# A minibinder against a SpoVT-AbrB domain protein

The target is an archaeal SpoVT-AbrB domain-containing protein, possibly a single domain of it: MIKITEFPGKKGKFFFGSVKVGERGQIVIPLKAREIFGIKAKDDVYIAGELNKGLGLAKSLDIDVKKLEKHEYYFGTAKVGERGQIVIPQEARETFKINSGDLILVFGDIKKGIAFMKATRLKNFALKLFQAFLGGFEDIQENNRVDLNEEE

The starting design is a 65-residue minibinder: SDEEFLSQFSPEVREAARRLRRKRPGLSSRAKELATEAMADLEAENGEVTEEDMAELESFLAFFQ

In silico complex, binder last:
């Protein structure tokens, strides 16, 4: 069985699959991501982002809010719910154009935290890129039920 | 070779692909090929490869840099 969570040859980098944005702007942080990054129910997590890189989430954030660069954003904290969910702050949703029903790809870097990237017209490129780095994955739709919750 | 691969694409896609390669010289050969094919698909669908399209494509590539 191909190990789907961690990229071969890219230590500390993970793909956790996709999540759908709920009607209240919420997403469920994938269980494996919560395990790897030590995220528990009732924790507060920091939400930050960069327009060219996407939205990020971490338990600790080494950022000086007074020294943010032009394209860097800090959106405060979100509380982790009992099912591992967070509500994405409204300002973050507006900045990154995140709407209910949207599909969000979830990545992790052990040194940086969890990253969220909205899937759009380049969804097929993103899937092919990640499949190439996962090694040996041949049928992304059938075998991707664990990694990517997509039918396309 | 890289230029042989690029010769099958339109001038617009070739120039965008060369620009990407200069900006991100550490991309694997497979990542470069996939990105170029995505540019060609975007051009075929929309008639061009926009700056917004390139920014999104680069966001996905940045995870591996």
């Amino acid at each position: 069985m191909i190990k789907i969570t961690e990229f071969p040859g890219k230590k500390g980098k993970f793909f956790f699959g996709s999540v759908k944005v709920g009607e209240r702007g919420q997403i469920v942080i994938p269980l494996k991501a919560r395990e790897i990054f030590g995220i528990k129910a009732k924790d507060d997590v920091y939400i930050a982002g960069e327009l060219n890189k996407g939205l990020g989430l971490a338990k600790s954030l080494d950022i000086d809010v007074k020294k943010l660069e032009k394209h860097e954003y800090y959106f405060g904290t979100a509380k982790v719910g009992e099912r591992g969910q967070i509500v994405i702050p409204q300002e973050a949703r507006e900045t990154f154009k995140i709407n209910s029903g949207d599909l969000i790809l979830v990545f992790g870097d052990i040194k940086k935290g969890i990253a969220f990237m909205k899937a759009t017209r380049l969804k097929n490129f993103a899937l092919k890129l990640f499949q190439a780095f996962l090694g040996g994955f041949e049928d992304i739709q059938e075998n991707n039920r664990v990694d990517l919750n997509e039918e396309e | 070779s890289d230029e042989e691969f690029l010769s099958q694409f339109s001038p617009e896609v070739r120039e965008a692909a060369r620009r990407l390669r200069r900006k991100r010289p550490g991309l694997s050969s497979r990542a470069k090929e996939l990105a170029t094919e995505a540019m060609a698909d975007l051009e075929a669908e929309n008639g061009e490869v926009t700056e917004e399209d390139m920014a999104e494509l680069e966001s996905f590539l940045a995870f591996f840099q």

The site considered here includes a target helix bearing F125, K128, L129, F130 and F133, the preceding loop with T120, R121 and L122, and strand residues L105, F107 and M117. All structures and outcomes are computed, and none rests on a measured affinity.

Each variant is compared with the parent, the best design up to that point. Mutations are always in the binder, and residues numbered above 65 always belong to the target.

## The binder's third and fourth helices

The first variant changes A to G at position 38, D to T at 53, E to D at 56 and F to Q at 64. The starting design has no reliable placement on the target, so the old residues have no assignable contacts. Predicted affinity is reduced. The variant also lacks a reliable placement, leaving the cause open.

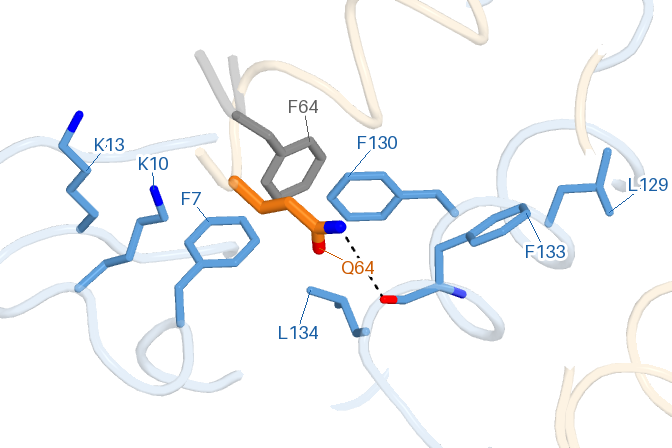
F to Q at position 64 near target L129, F130 and F133, with the old side chain gray, the new one orange and target residues blue. These views use one predicted model apiece and draw its polar contacts as dashes; the text follows the consensus of the predictions, so the two can differ.

The next mutation is N to W at position 46, in the third helix, again with no known partner. The parent is predicted to remain the better binder. The binding mode stays unresolved, so contacts offer no explanation.

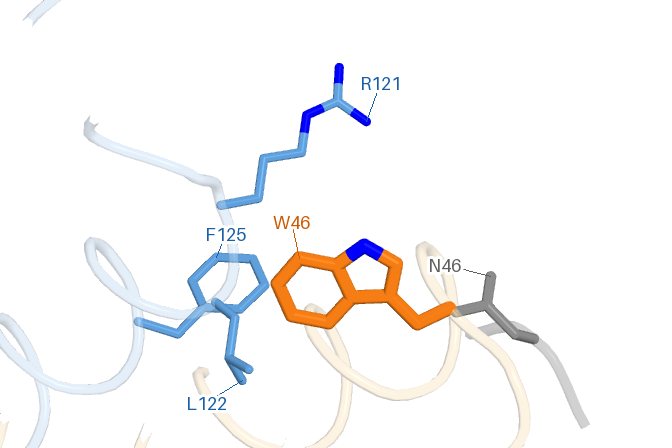
N to W at position 46, with target R121, L122 and F125.

Another variant combines A to Q at position 31, E to F at 56, F to V at 60 and L to M at 61, all without established contacts. The net prediction is poorer binding. No dependable complex emerges, and the mutations' effects cannot be separated.

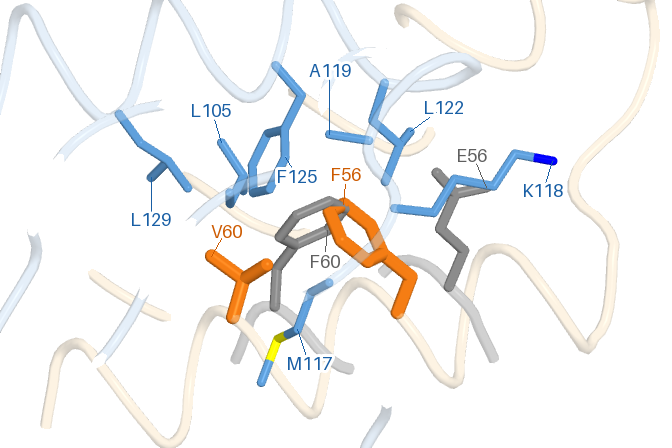
E to F at position 56 and F to V at 60, with target M117, L122 and F125.

L to D at position 34 replaces a third-helix leucine whose partners are undefined. The calculations indicate that this disfavors complex formation. Aspartate removes nonpolar surface and suits helices less well, though no trustworthy structure supports either explanation.

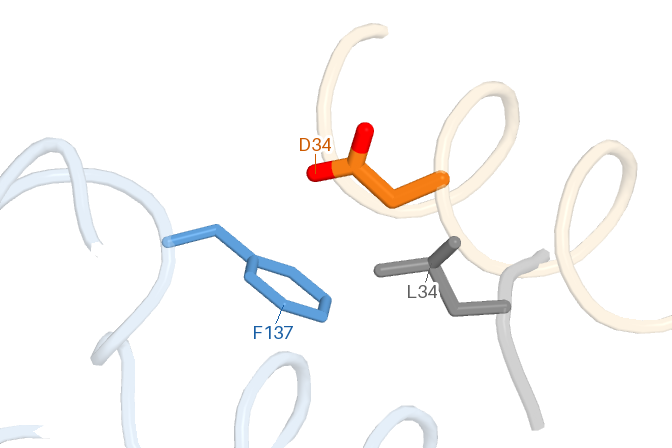
L to D at position 34 beside target F137, with the parent overlaid on the variant's pose.

A to P at position 31 alters the same helix, at an alanine with no assigned contact. Predicted affinity falls. Proline lacks a backbone amide hydrogen and may disturb the helix, but the placement remains uncertain. The starting design is still the parent.

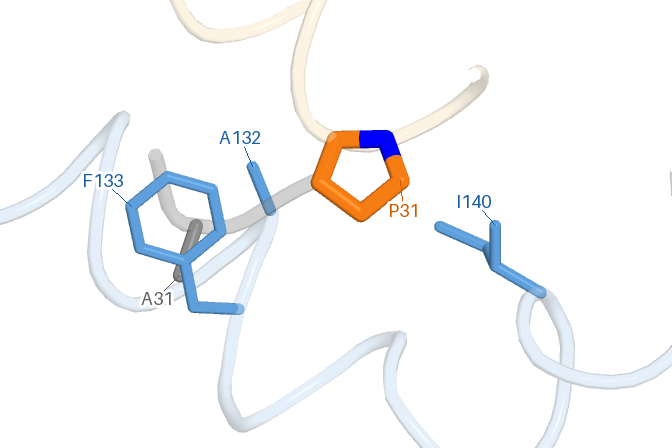
A to P at position 31 near target A132, F133 and I140, with the parent overlaid on the variant's pose.

## The target's aromatic patch and its rim

F to I at position 64 changes a residue near the binder's C-terminus, likewise without known partners. The variant is predicted to outperform the parent. A well-defined complex now appears, with I64 against target L129, F130 and F133. The smaller, branched side chain probably fits this nonpolar patch better than a rigid ring does. This variant becomes the parent.

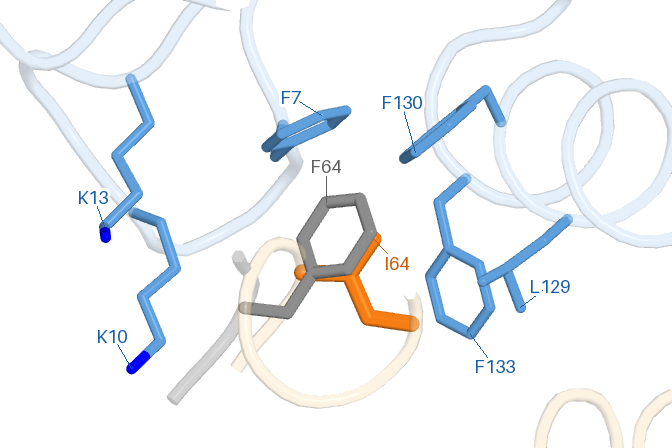
F to I at position 64, with target L129, F130 and F133.

The next variant changes S to D at position 28, E to K at 45, F to L at 60 and Q to R at 65. In the parent, S28 rests on F133, E45 grazes R121, F60 lies against L105, F107, M117, F125, A126 and F130, and Q65 makes a backbone hydrogen bond with target K10. On balance, predicted binding is about the same, and the parent is kept. D28 still meets F133, while K45 and R65 have no stable partner. L60 leaves the strand residues but keeps F125, A126 and F130 and adds L122, which may be enough in this background.

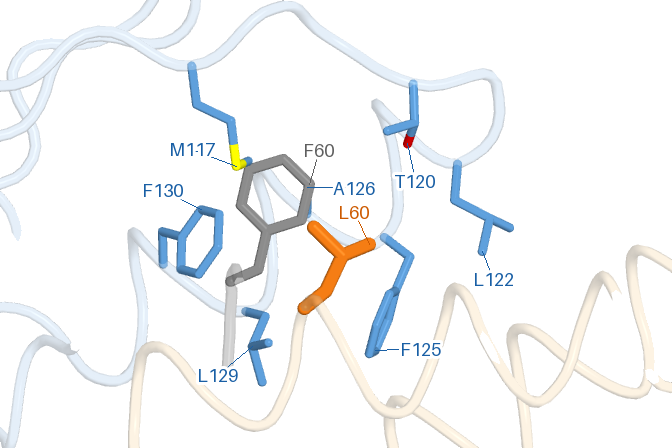
F to L at position 60, with target L122, F125, A126 and F130.

L to H at position 42 replaces a leucine that sits against R121 and L122. The calculations indicate that this strongly disfavors the complex, which no longer has a defined arrangement. A polar ring is probably a poor substitute for leucine against L122 and the aliphatic part of R121.

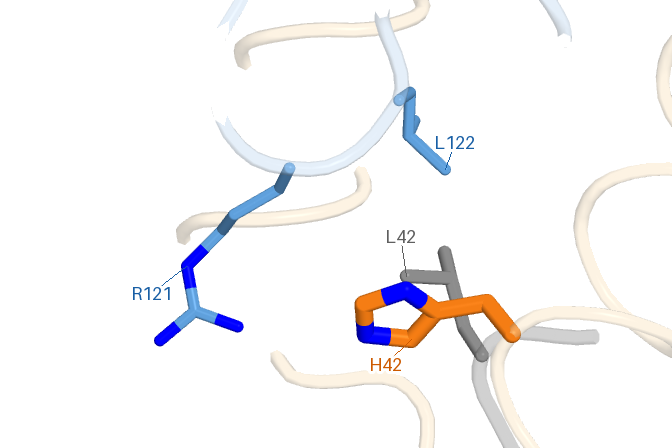
L to H at position 42, with target R121 and L122.

Another variant changes L to Y at position 34, S to R at 59, F to Y at 60 and F to I at 63. L34 contacts F125, K128 and L129, and S59 brushes target N52 and M117. F60 spans the target's helix and strands, and F63 meets F107 and F130. Predicted affinity improves, and all four mutations are carried forward.

Y34 additionally reaches A132, Y60 exchanges F107 for L122, and I63 adds target F7 and M117. R59 remains marginal, while binder E37 gains a salt bridge with K128. Broader packing and the new charge pair plausibly contribute, but no single mutation can be credited.

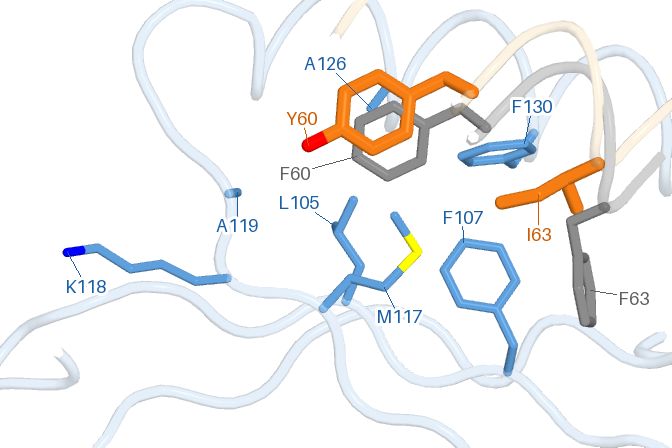
F to Y at position 60 and F to I at 63, with target L105, F107, M117 and F130.

## Around target R121 and F125

The next variant changes S to V at position 28, E to Y at 33, L to W at 57 and Y to V at 60. S28 touches F133, E33 has no consistent partner, L57 contacts F125, and Y60 covers L105, M117, L122, F125, A126 and F130. The parent is predicted to be much the better binder. The variant cannot be placed reliably. Valine may leave a cavity at 60, or tryptophan may crowd F125.

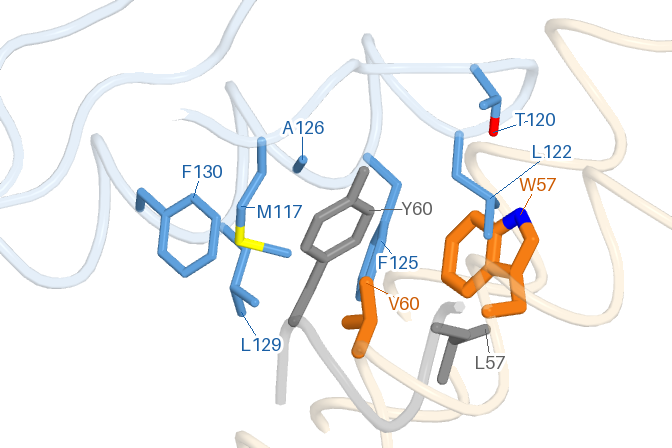
Y to V at position 60 and L to W at 57, overlaid on the parent's pose near target L122, F125 and F130.

L to G at position 42 is paired with D to N at 53. L42 lies against R121 and L122, and D53 forms a salt bridge with R121. The prediction is much poorer binding, with no settled complex. The pair removes both a nonpolar side chain and a countercharge from R121, and either loss could be responsible.

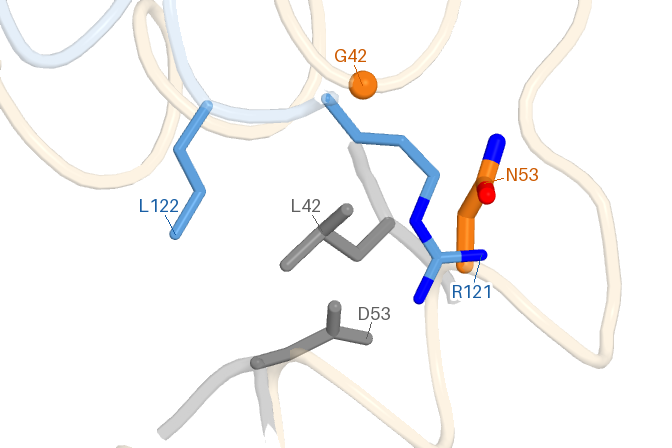
D to N at position 53 and L to G at 42, overlaid on the parent's pose with target R121 and L122.

N to W at position 46 recurs in this parent, where N46 only skims R121. The calculations indicate that it strongly disfavors association, and the binding mode becomes uncertain. So light a contact hardly explains the loss, though the bulky indole may interfere with residues around R121.

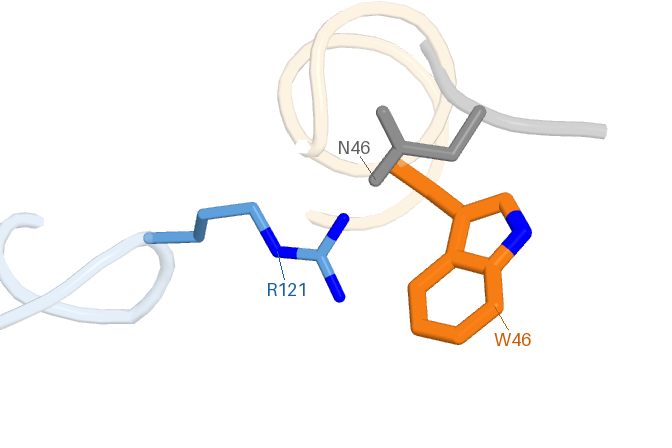
N to W at position 46, overlaid on the parent's pose with target R121.

A to Y at position 31 accompanies L to M at 57. A31 contacts F133, and L57 contacts F125. Predicted affinity improves greatly, making this variant the parent. Y31 now covers L129 as well as F133, and M57 extends to L122 while keeping F125. Binder E56 gains a hydrogen bond to the T120 backbone, although Y34 loses A132. The larger ring and flexible methionine probably fill the interface more completely, in unknown shares.

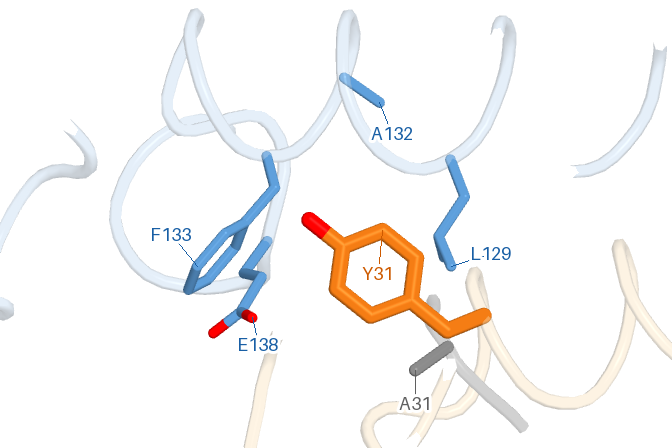
A to Y at position 31, with target L129, A132, F133 and E138.

## Polar and nonpolar contacts along the binder helices

The next variant changes E to M at position 56, R to Y at 59, I to K at 63 and I to V at 64. E56 hydrogen-bonds with T120 and leans on L122, while R59 grazes target N52. I63 contacts target F7, F107, M117 and F130, and I64 contacts L129, F130 and F133. The parent is expected to bind far better. The variant has no dependable placement, plausibly because it gives up the T120 hydrogen bonds and puts a charge among nonpolar residues.

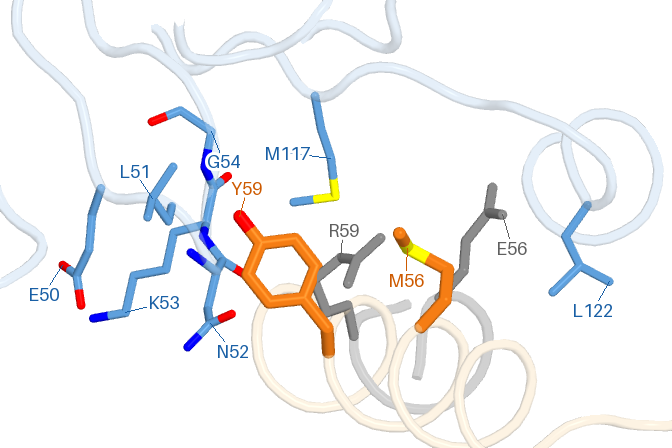
E to M at position 56 and R to Y at 59, overlaid on the parent's pose near target N52, M117 and L122.

Another changes S to Y at position 28, Y to K at 31, L to Y at 42 and T to S at 50. S28 now has no steady partner and T50 only brushes R121, whereas Y31 covers L129 and F133 and L42 meets R121 and L122. Overall, predicted binding is much poorer, and the complex is unresolved. Losing the ring at 31 or adding bulk at 42 could account for this.

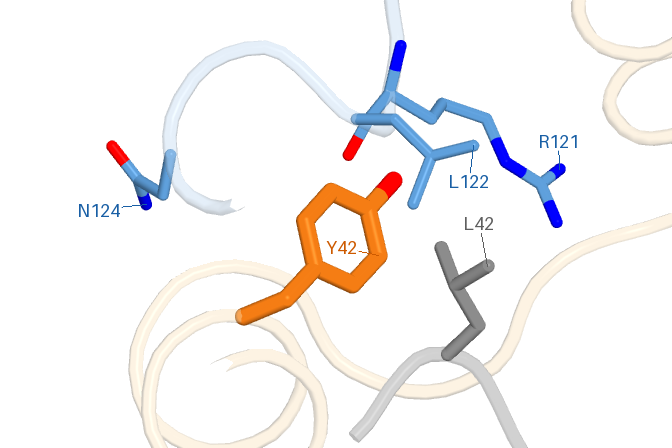
L to Y at position 42, overlaid on the parent's pose with target R121, L122 and N124.

Y to L at position 34 is combined with Y to L at 60. Y34 lies on F125 and K128, and Y60 on L105, F125, A126 and F130. The calculations indicate that the pair strongly disfavors the complex, leaving no reliable pose. An earlier variant with both leucines matched its parent, so any need for these rings probably depends on the surrounding residues.

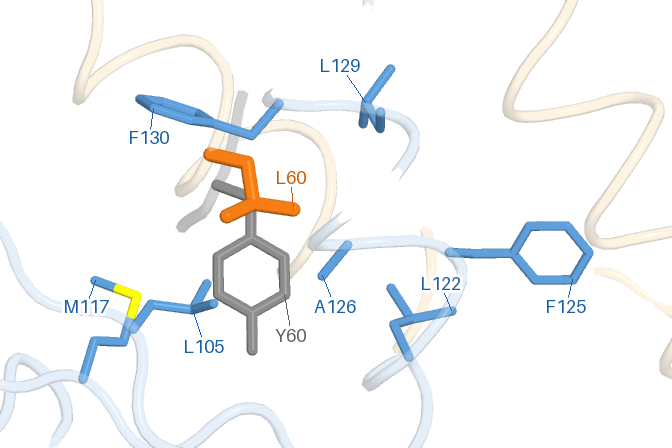
Y to L at position 60, with target L105, F125, A126 and F130.

Y to A at position 34 and D to Q at 53 replace the ring against F125 and K128 and the acid paired with R121. Predicted affinity drops sharply, and the placement becomes uncertain. Reduced packing and the missing charge are both plausible causes.

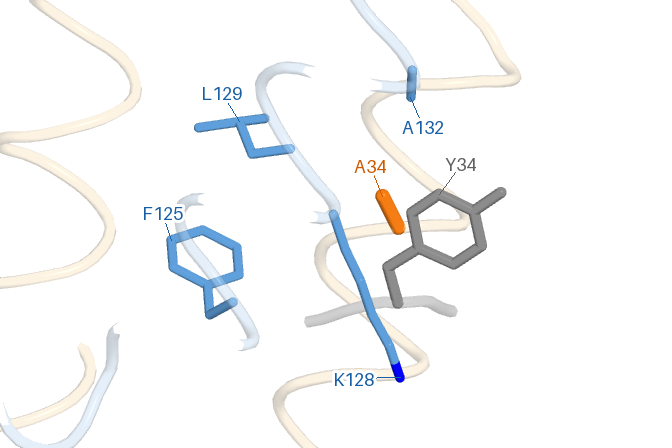
Y to A at position 34, with target F125, K128, L129 and A132.

The next variant changes R to Q at position 30, A to V at 38, E to T at 48 and E to R at 56. R30 forms a salt bridge with E142, A38 sits against F125, E48 skims R121, and E56 engages T120 and L122. The parent is predicted to be by far the stronger binder. No defined complex remains. Arginine at 56 may be repelled by the target's basic residues nearby, and valine may not fit against F125.

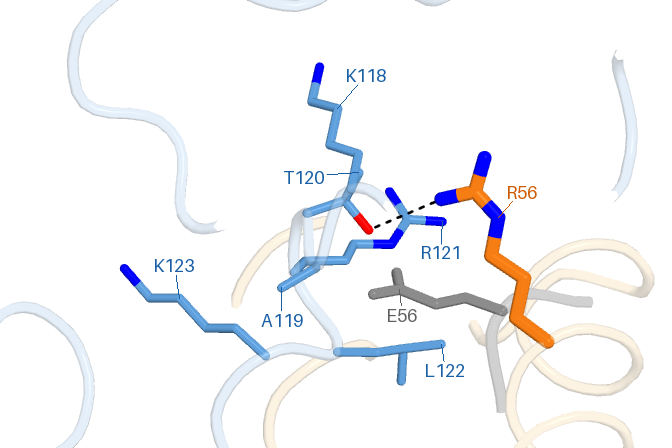
E to R at position 56, with target K118, T120, R121, L122 and K123.

Another combines R to E at position 30, Y to A at 31, Y to L at 34 and R to S at 59. R30 pairs with E142, Y31 covers L129 and F133, Y34 meets F125 and K128, and R59 grazes target N52. The net prediction is much poorer binding, although the complex stays defined.

E30 loses the salt bridge and only brushes A132 and F133. A31 keeps F133 alone, L34 adds L129, and S59 has no stable partner. Binder E56 also loses its hydrogen bond to the T120 backbone. Weaker polar anchoring and less aromatic coverage probably both contribute.

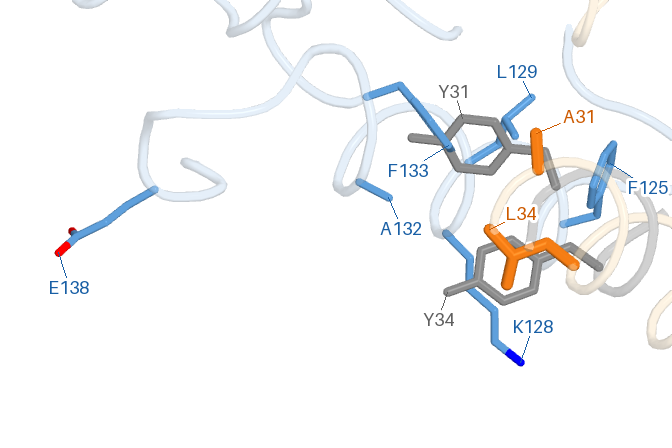
Y to L at position 34 and Y to A at 31, with target F125, K128, L129 and F133.

## The complete interface

The best design overall is predicted to bind far better than the start, in a well-defined complex. It retains Y31, Y34, M57, R59, Y60, I63 and I64 from the accepted variants: SDEEFLSQFSPEVREAARRLRRKRPGLSSRYKEYATEAMADLEAENGEVTEEDMAEMERYLAIIQ

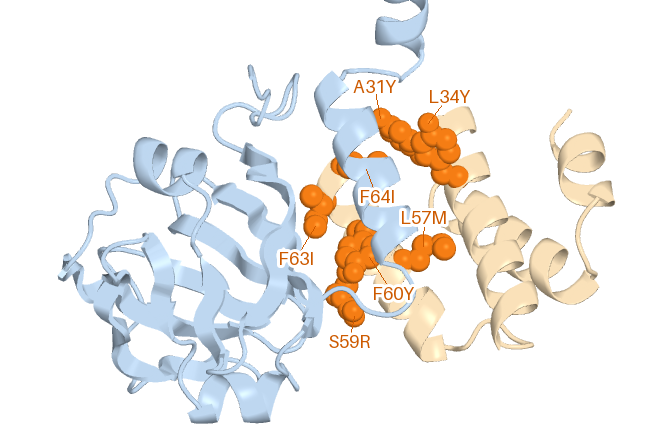
The final complex, with the target pale blue, the binder pale orange and side chains that differ from the start as orange spheres.

The predictions favor a binder whose third and fourth helices cover the target's nonpolar face around F125, L129, F130 and F133. Isoleucine at binder position 64 has the clearest support, being the only gain from a lone mutation. The tyrosines at 31, 34 and 60, methionine at 57 and isoleucine at 63 are supported only in combination. Small A35 and A38, together with L61, complete the packing against F125.

At the rim, the predictions favor leucine at binder position 42 against R121 and L122. They also favor keeping D53 paired with R121, E56 hydrogen-bonded to T120 and R30 paired with E142, although none of these polar residues is tested alone.

The clearest substitutions to avoid are histidine at 42 and tryptophan at 46, followed by proline at 31 and aspartate at 34 in the starting background. Combined mutations also argue, less directly, against placing charges on the nonpolar face, shrinking the tyrosines of the final design, or removing the charged residues that anchor its edges.